# Shaping a nanobody against an aphid odorant-binding protein

The surface our nanobody covers is a patchwork of greasy helical side chains, a proline-bearing loop and an acidic stretch. It belongs to insect odorant-binding protein A10/ejaculatory bulb-specific protein 3, from Cinara cedri. Every structure and outcome here is a model's prediction, plausible but unmeasured.

Here is the target: MNSSIALALFCLLSMHFGCPTAKPATDNDEEIKDVKEYLKRFDNLDVDQILSSDRLLDSHIKCYLNTAPCIPIARDLKRALPIVASNGCKDCNDIQIKNIKKALAYVKTKRAPEWTQMVALYDPTGTNLSKFLTD

And here is the starting nanobody: QVQLQESGGGLVQAGGSLRLSCVASGRTDGLYPMVWFRQAPGKERKFVAAISSVGTYYAESVKGRFTISRDNAKNTVHLQMNSLKPEDTAVYYCHSIDTRRYLQYWGKGTQVTVSS

The two are predicted to dock like this:
Amino acid sequence: MNSSIALALFCLLSMHFGCPTAKPATDNDEEIKDVKEYLKRFDNLDVDQILSSDRLLDSHIKCYLNTAPCIPIARDLKRALPIVASNGCKDCNDIQIKNIKKALAYVKTKRAPEWTQMVALYDPTGTNLSKFLTD
Amino acid sequence: QVQLQESGGGLVQAGGSLRLSCVASGRTDGLYPMVWFRQAPGKERKFVAAISSVGTYYAESVKGRFTISRDNAKNTVHLQMNSLKPEDTAVYYCHSIDTRRYLQYWGKGTQVTVSS
Repeated sequence: MNSSIALALFCLLSMHFGCPTAKPATDNDEEIKDVKEYLKRFDNLDVDQILSSDRLLDSHIKCYLNTAPCIPIARDLKRALPIVASNGCKDCNDIQIKNIKKALAYVKTKRAPEWTQMVALYDPTGTNLSKFLTD
Repeated sequence: QVQLQESGGGLVQAGGSLRLSCVASGRTDGLYPMVWFRQAPGKERKFVAAISSVGTYYAESVKGRFTISRDNAKNTVHLQMNSLKPEDTAVYYCHSIDTRRYLQYWGKGTQVTVSS
């Protein structure tokens, strides 16, 4: 008799992709060692798709503000927020800068209360994110 | 590696006070800002207060009642909670961002229960 089938069935019952006993991944396992390489993952990001959907934008903002779980792309973007805010994104390319400017301007004008909270969390000096808003 | 540990939670009657502490240990040189969140059962986690080099920030629901402060010598942040209400009942979490290593850290939380 093939015990691999019994084990596979048990795993499916226990691991229906949301098993309540699974440990969450730790943030400490993934230091970003190459900032420019990490940011390239966002070169194909459709910022307009995110900004034009209130539901999708809400999902991203709640993730960034730590008030709801993150979908995978929002989790990745959340990790980039300190990078953007800490060094003025010296490692960003032109596509990324264009997307950052569009997104930040939209959130500041259309989601002002959430904007204030994002600044308090990611740019507490208030001096880095505002650099993307002067044009 | 950074560890955040909260303390000072407990049971208190409405109108009472509690003082929460969050001690940071490990490689703390990049932690900024220091933030309190809270989460009531079945509710979304909510921002409470933050402290940074330029000031303090409070959720509207706690302004005037809660005070955040920092003791840099002990790597400790405090949340003084006065005039407590049953609505303040939650697990309170300490949070920070390591701006040099691009990591985010959470404490395990401390329970605050305010009885009427």

Numbering runs sequentially along each chain, with no antibody scheme. At the outset, the binder's CDR1 and CDR2 cover the target's A120, L121 and P124, while CDR3 reaches P82, I83 and the acidic stretch. Mutations are always in the binder, and each variant is compared with the template, our best design so far.

## Y102F

With Y102F introduced, predicted affinity holds steady. This CDR3 tyrosine lies against the target's I32, V35, P82 and I83, and phenylalanine keeps all but I32. The hydroxyl seems dispensable here, but the template stays as it is.

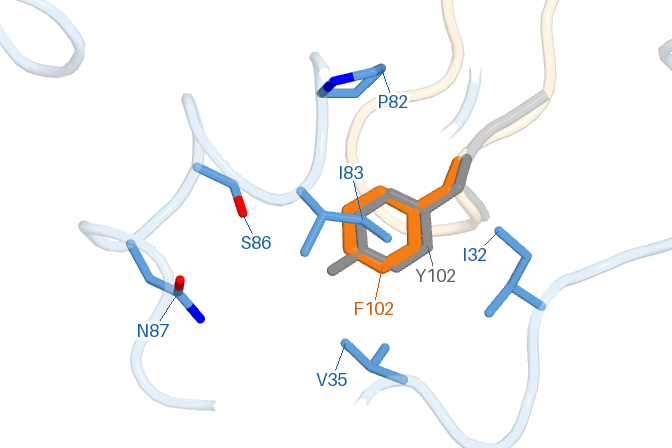
Y102F beside the target's I32, V35, P82 and I83, with the old side chain gray, the new one orange and target residues blue. These views use one predicted model apiece and draw its polar contacts as dashes; the text goes by what most predictions agree on, which may be fewer bonds.

## I97W and Y102F

In the I97W, Y102F variant, the modelled interaction is weakened. In CDR3, tryptophan keeps isoleucine's contacts with the target's P82 and Y122 and adds a hydrogen bond to L121's backbone, while F102 loses target V35. Since Y102F alone is neutral, we suspect the bulkier tryptophan or the pairing, and keep neither.

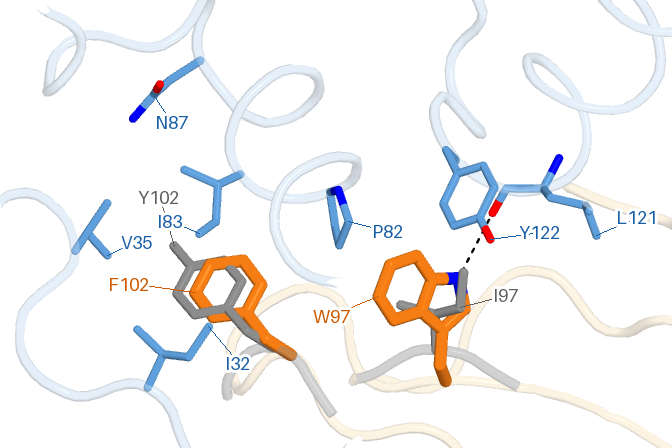
I97W and Y102F with the target's I32, P82, I83, L121 and Y122.

## G55R

Now, when it comes to G55R, predicted binding gets better. The CDR2 glycine has no steady contact, and arginine only grazes the target's P124 and T125. Elsewhere, binder F47, Y57 and W106 gain contacts with target A120, P124 and T26, respectively. Perhaps replacing a flexible glycine settles the loop. This becomes the template.

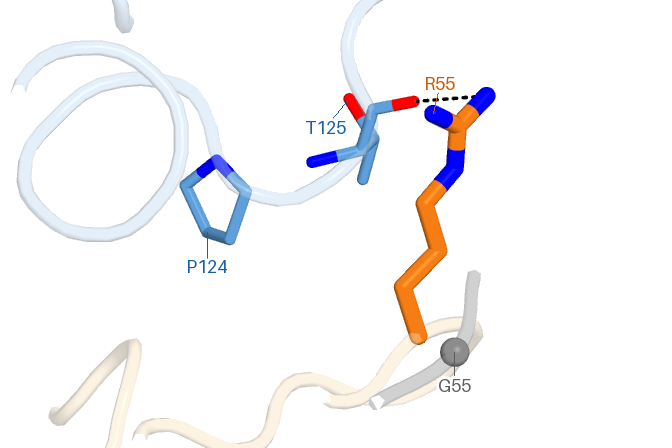
G55R near the target's P124 and T125.

## Y102V

The binder with Y102V should bind less avidly than the template, where tyrosine also hydrogen-bonds to the target's R79 and N87. Valine still touches I32, R79 and I83, but loses those bonds along with target V35 and P82. It is probably too short to span this hydrophobic patch.

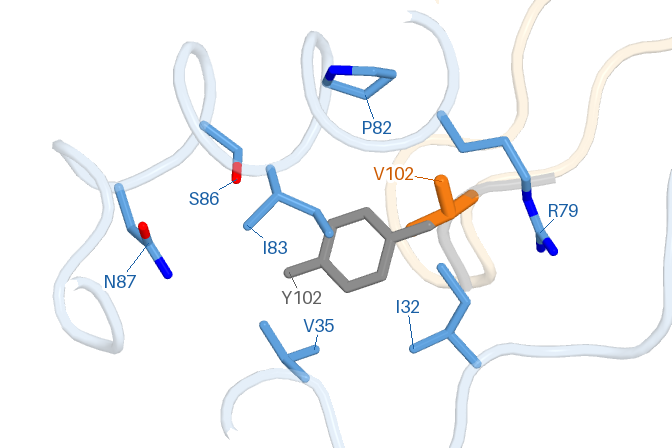
Y102V among the target's I32, V35, R79, P82, I83 and N87.

## P33W

With P33W introduced, predicted affinity falls sharply. This CDR1 proline rests against the target's P124, and with tryptophan the model cannot place the binder reliably. The large ring may simply not fit.

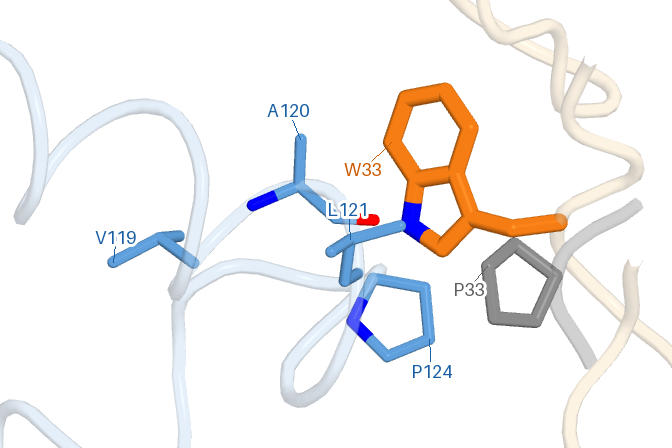
P33W by the target's A120, L121 and P124.

## A50W

In the A50W variant, the computed interaction is greatly weakened. Alanine in CDR2 just brushes the target's A120, and tryptophan leaves no dependable binding arrangement. A light contact need not mean spare room.

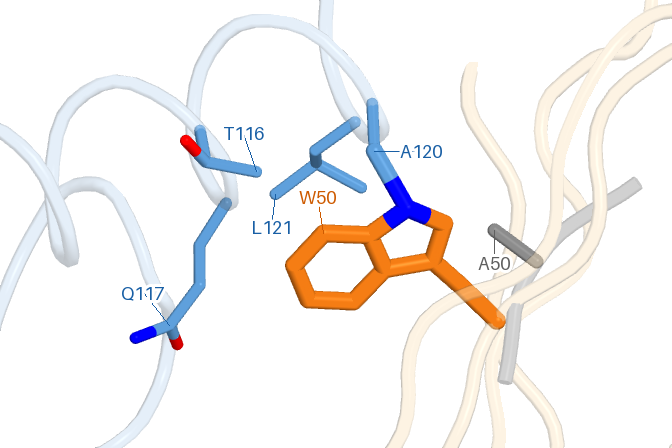
A50W facing the target's Q117, A120 and L121.

## P33E

As for P33E, predicted binding gets much worse. Proline's contact with the target's P124 gives way to an uncertain complex. Glutamate brings length and charge to a largely nonpolar spot, and either could be costly.

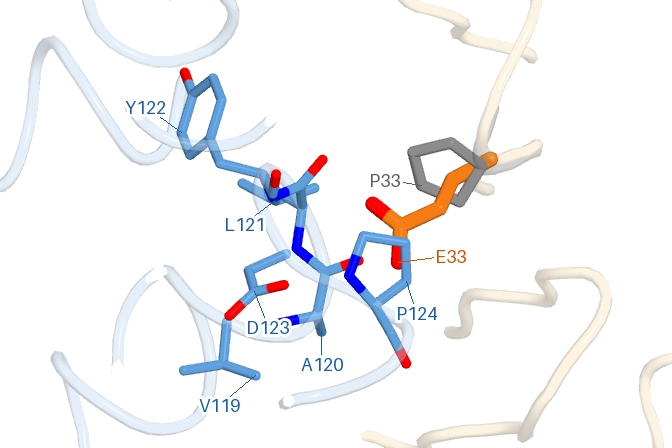
P33E overlaid on the template's pose, near the target's A120, L121, D123 and P124.

## P33M and V35M

The binder with P33M and V35M should bind far less avidly. The original CDR1 residues touch the target's P124 and L121, respectively, but the methionines yield no trustworthy placement. Greasiness alone seems insufficient, though we cannot apportion the blame.

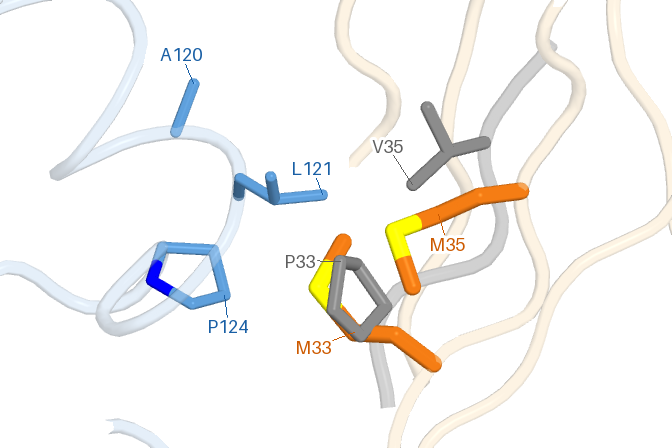
P33M and V35M with the target's A120, L121 and P124.

## P33Q

With P33Q introduced, predicted affinity drops steeply. Glutamine retains the target's P124 and even hydrogen-bonds to A120's backbone, but binder F47 loses A120 and W106 loses target T26. Accommodating the longer side chain may displace the binder.

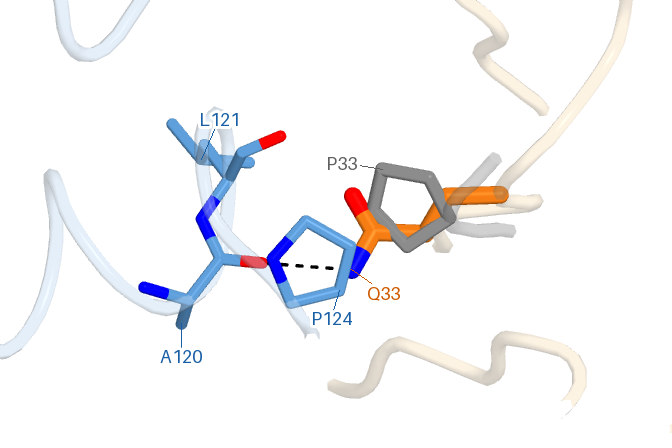
P33Q beside the target's A120, L121 and P124.

## S52D

In the S52D variant, the modelled interaction is severely weakened. The CDR2 serine sits against the target's P124, and aspartate gives no reliable complex. A carboxylate so near proline and backbone carbonyls may shed water without finding a partner.

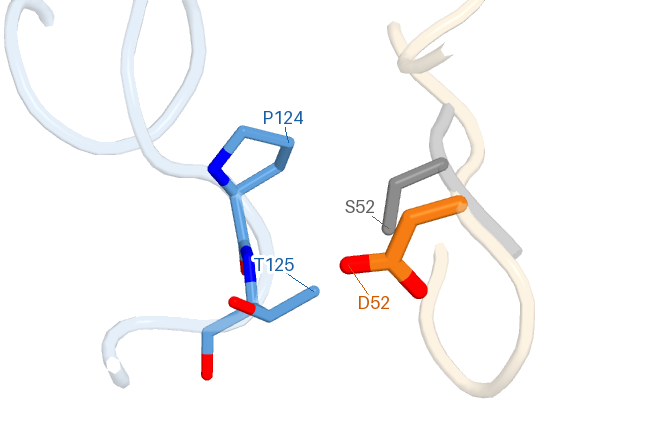
S52D next to the target's P124 and T125.

## V35I

When it comes to V35I, predicted binding gets worse. Both CDR1 side chains touch the target's L121, while binder W106 loses target T26. The contacts explain little, but even one extra carbon may crowd this spot.

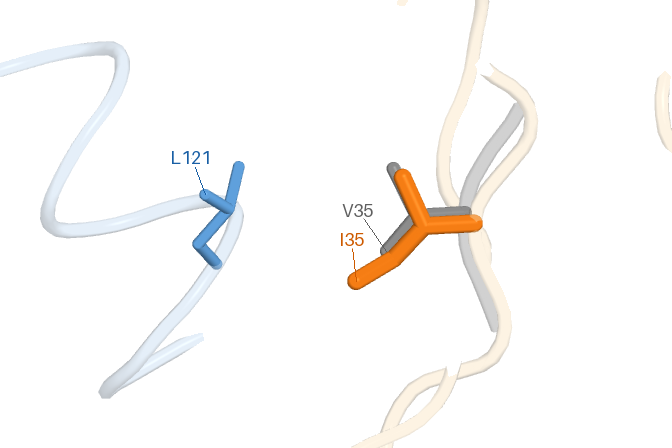
V35I against the target's L121.

## S53T and T99F

The binder with S53T and T99F should bind more avidly than the template. In CDR2, neither serine nor threonine makes a steady contact. In CDR3, a threonine that skims the target's S86 becomes a ring lying against P82 and Y122. That nonpolar burial is an appealing explanation, but neither mutation is tested alone. Both go forward.

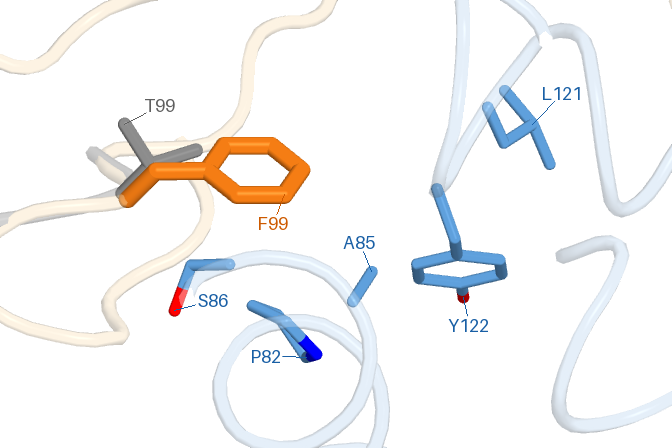
T99F with the target's P82, S86 and Y122.

## P33V

With P33V introduced, predicted affinity rises. Valine trades proline's contact with the target's P124 for a light touch on A120 and L121. Binder I97 gains L121 and F99 gains P124, although R55 and Y57 lose hydrogen bonds to the target's backbone. A compact nonpolar residue seems to let its neighbours settle where longer ones cannot. Valine joins the template.

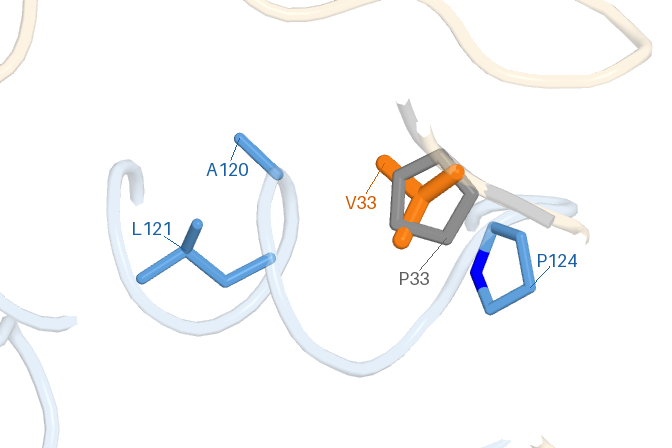
P33V by the target's A120, L121 and P124.

## Q104E

In the Q104E variant, the predicted interaction is preserved. The CDR3 glutamine grazes the target's N66, K78 and Y122, whereas glutamate forms a salt bridge with K78. However, binder R27 loses its bridge to target E31, and I97 loses target L121. These changes may cancel, and we keep glutamine.

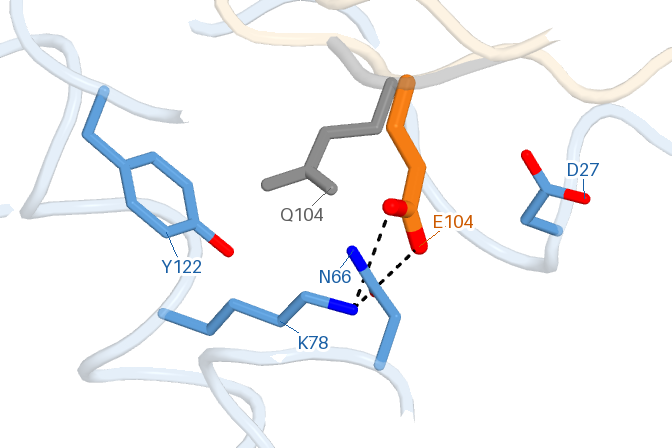
Q104E near the target's N66, K78 and Y122.

## I97W

Now, with I97W, modelled binding gets better. Tryptophan keeps the target's P82 and Y122, gives up L121 and reaches K78 and R79, whose long side chains can flank an aromatic ring. Binder F47 picks up L121, while R45 and T53 hydrogen-bond to the backbone of target N66 and P124.

Why the reversal from the earlier pairing? Y102 is now intact and the template has changed, so context probably matters. We carry tryptophan forward.

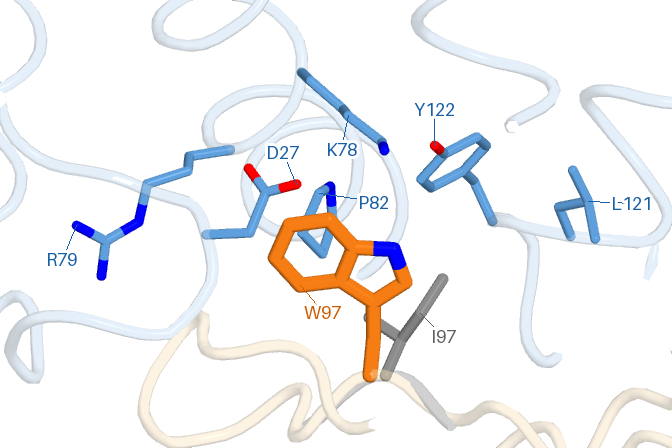
I97W among the target's K78, R79, P82 and Y122.

## R55D

The binder with R55D should bind about as avidly as the template. Arginine by now touches the target's G126 and hydrogen-bonds to its backbone, whereas aspartate has no steady contact. This suggests that the earlier gain owes more to replacing glycine than to positive charge. Arginine stays.

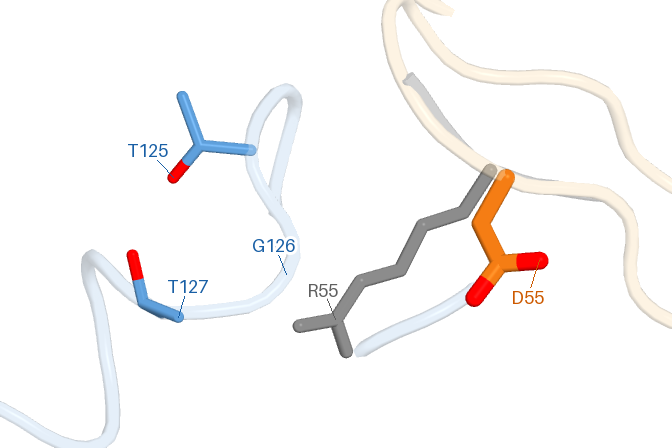
R55D near the target's T125, G126 and T127.

## A50L and R101Q

With A50L and R101Q introduced, predicted affinity falls a long way. Leucine adds the target's L121 to alanine's A120 contact, but binder F37 and F47 both lose L121. In CDR3, glutamine stays against target E31 but loses arginine's charge and its backbone hydrogen bond to target I32. Crowding would fit the A50W result, yet either mutation could be responsible, and neither is kept.

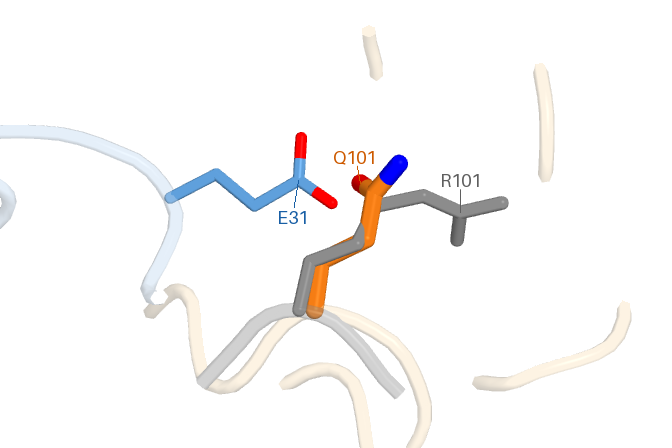
R101Q beside the target's E31.

## What this target wants

The best design carries P33V, S53T, G55R, I97W and T99F. It is predicted to bind far better than the start, with a confidently modelled interface.

Its sequence is: QVQLQESGGGLVQAGGSLRLSCVASGRTDGLYVMVWFRQAPGKERKFVAAISTVRTYYAESVKGRFTISRDNAKNTVHLQMNSLKPEDTAVYYCHSWDFRRYLQYWGKGTQVTVSS

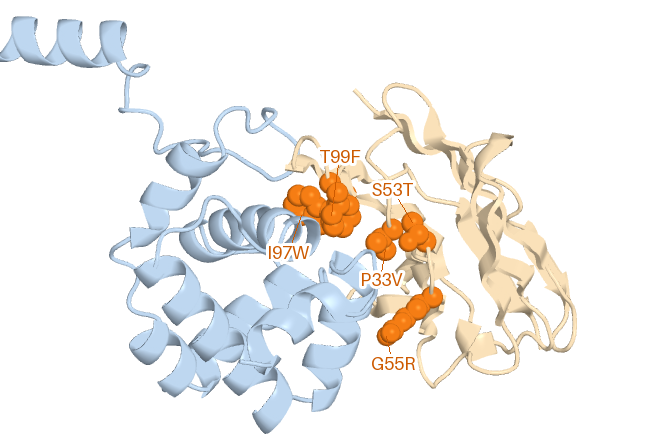
The final complex, with the target pale blue, the binder pale orange and side chains that differ from the start as orange spheres.

The predictions favor aromatic rings in CDR3 around the target's P82. Binder W97 and F99 share P82 and Y122, and a ring at 102 extends the coverage to I32 and I83. Beside them, binder R101 and L103 follow the target's acidic stretch.

Against the target's A120, L121 and P124, the model prefers compact side chains: valine at binder positions 33 and 35, alanine at 50 and serine at 52, alongside the framework rings F37 and F47. Binder position 55 appears to accept either charge.

What the predictions discourage is extra length or bulk at binder positions 33, 35 and 50, negative charge at 33 or 52, and a short side chain at 102. An added hydrogen bond or salt bridge seems to help little here when neighbouring contacts are lost in exchange.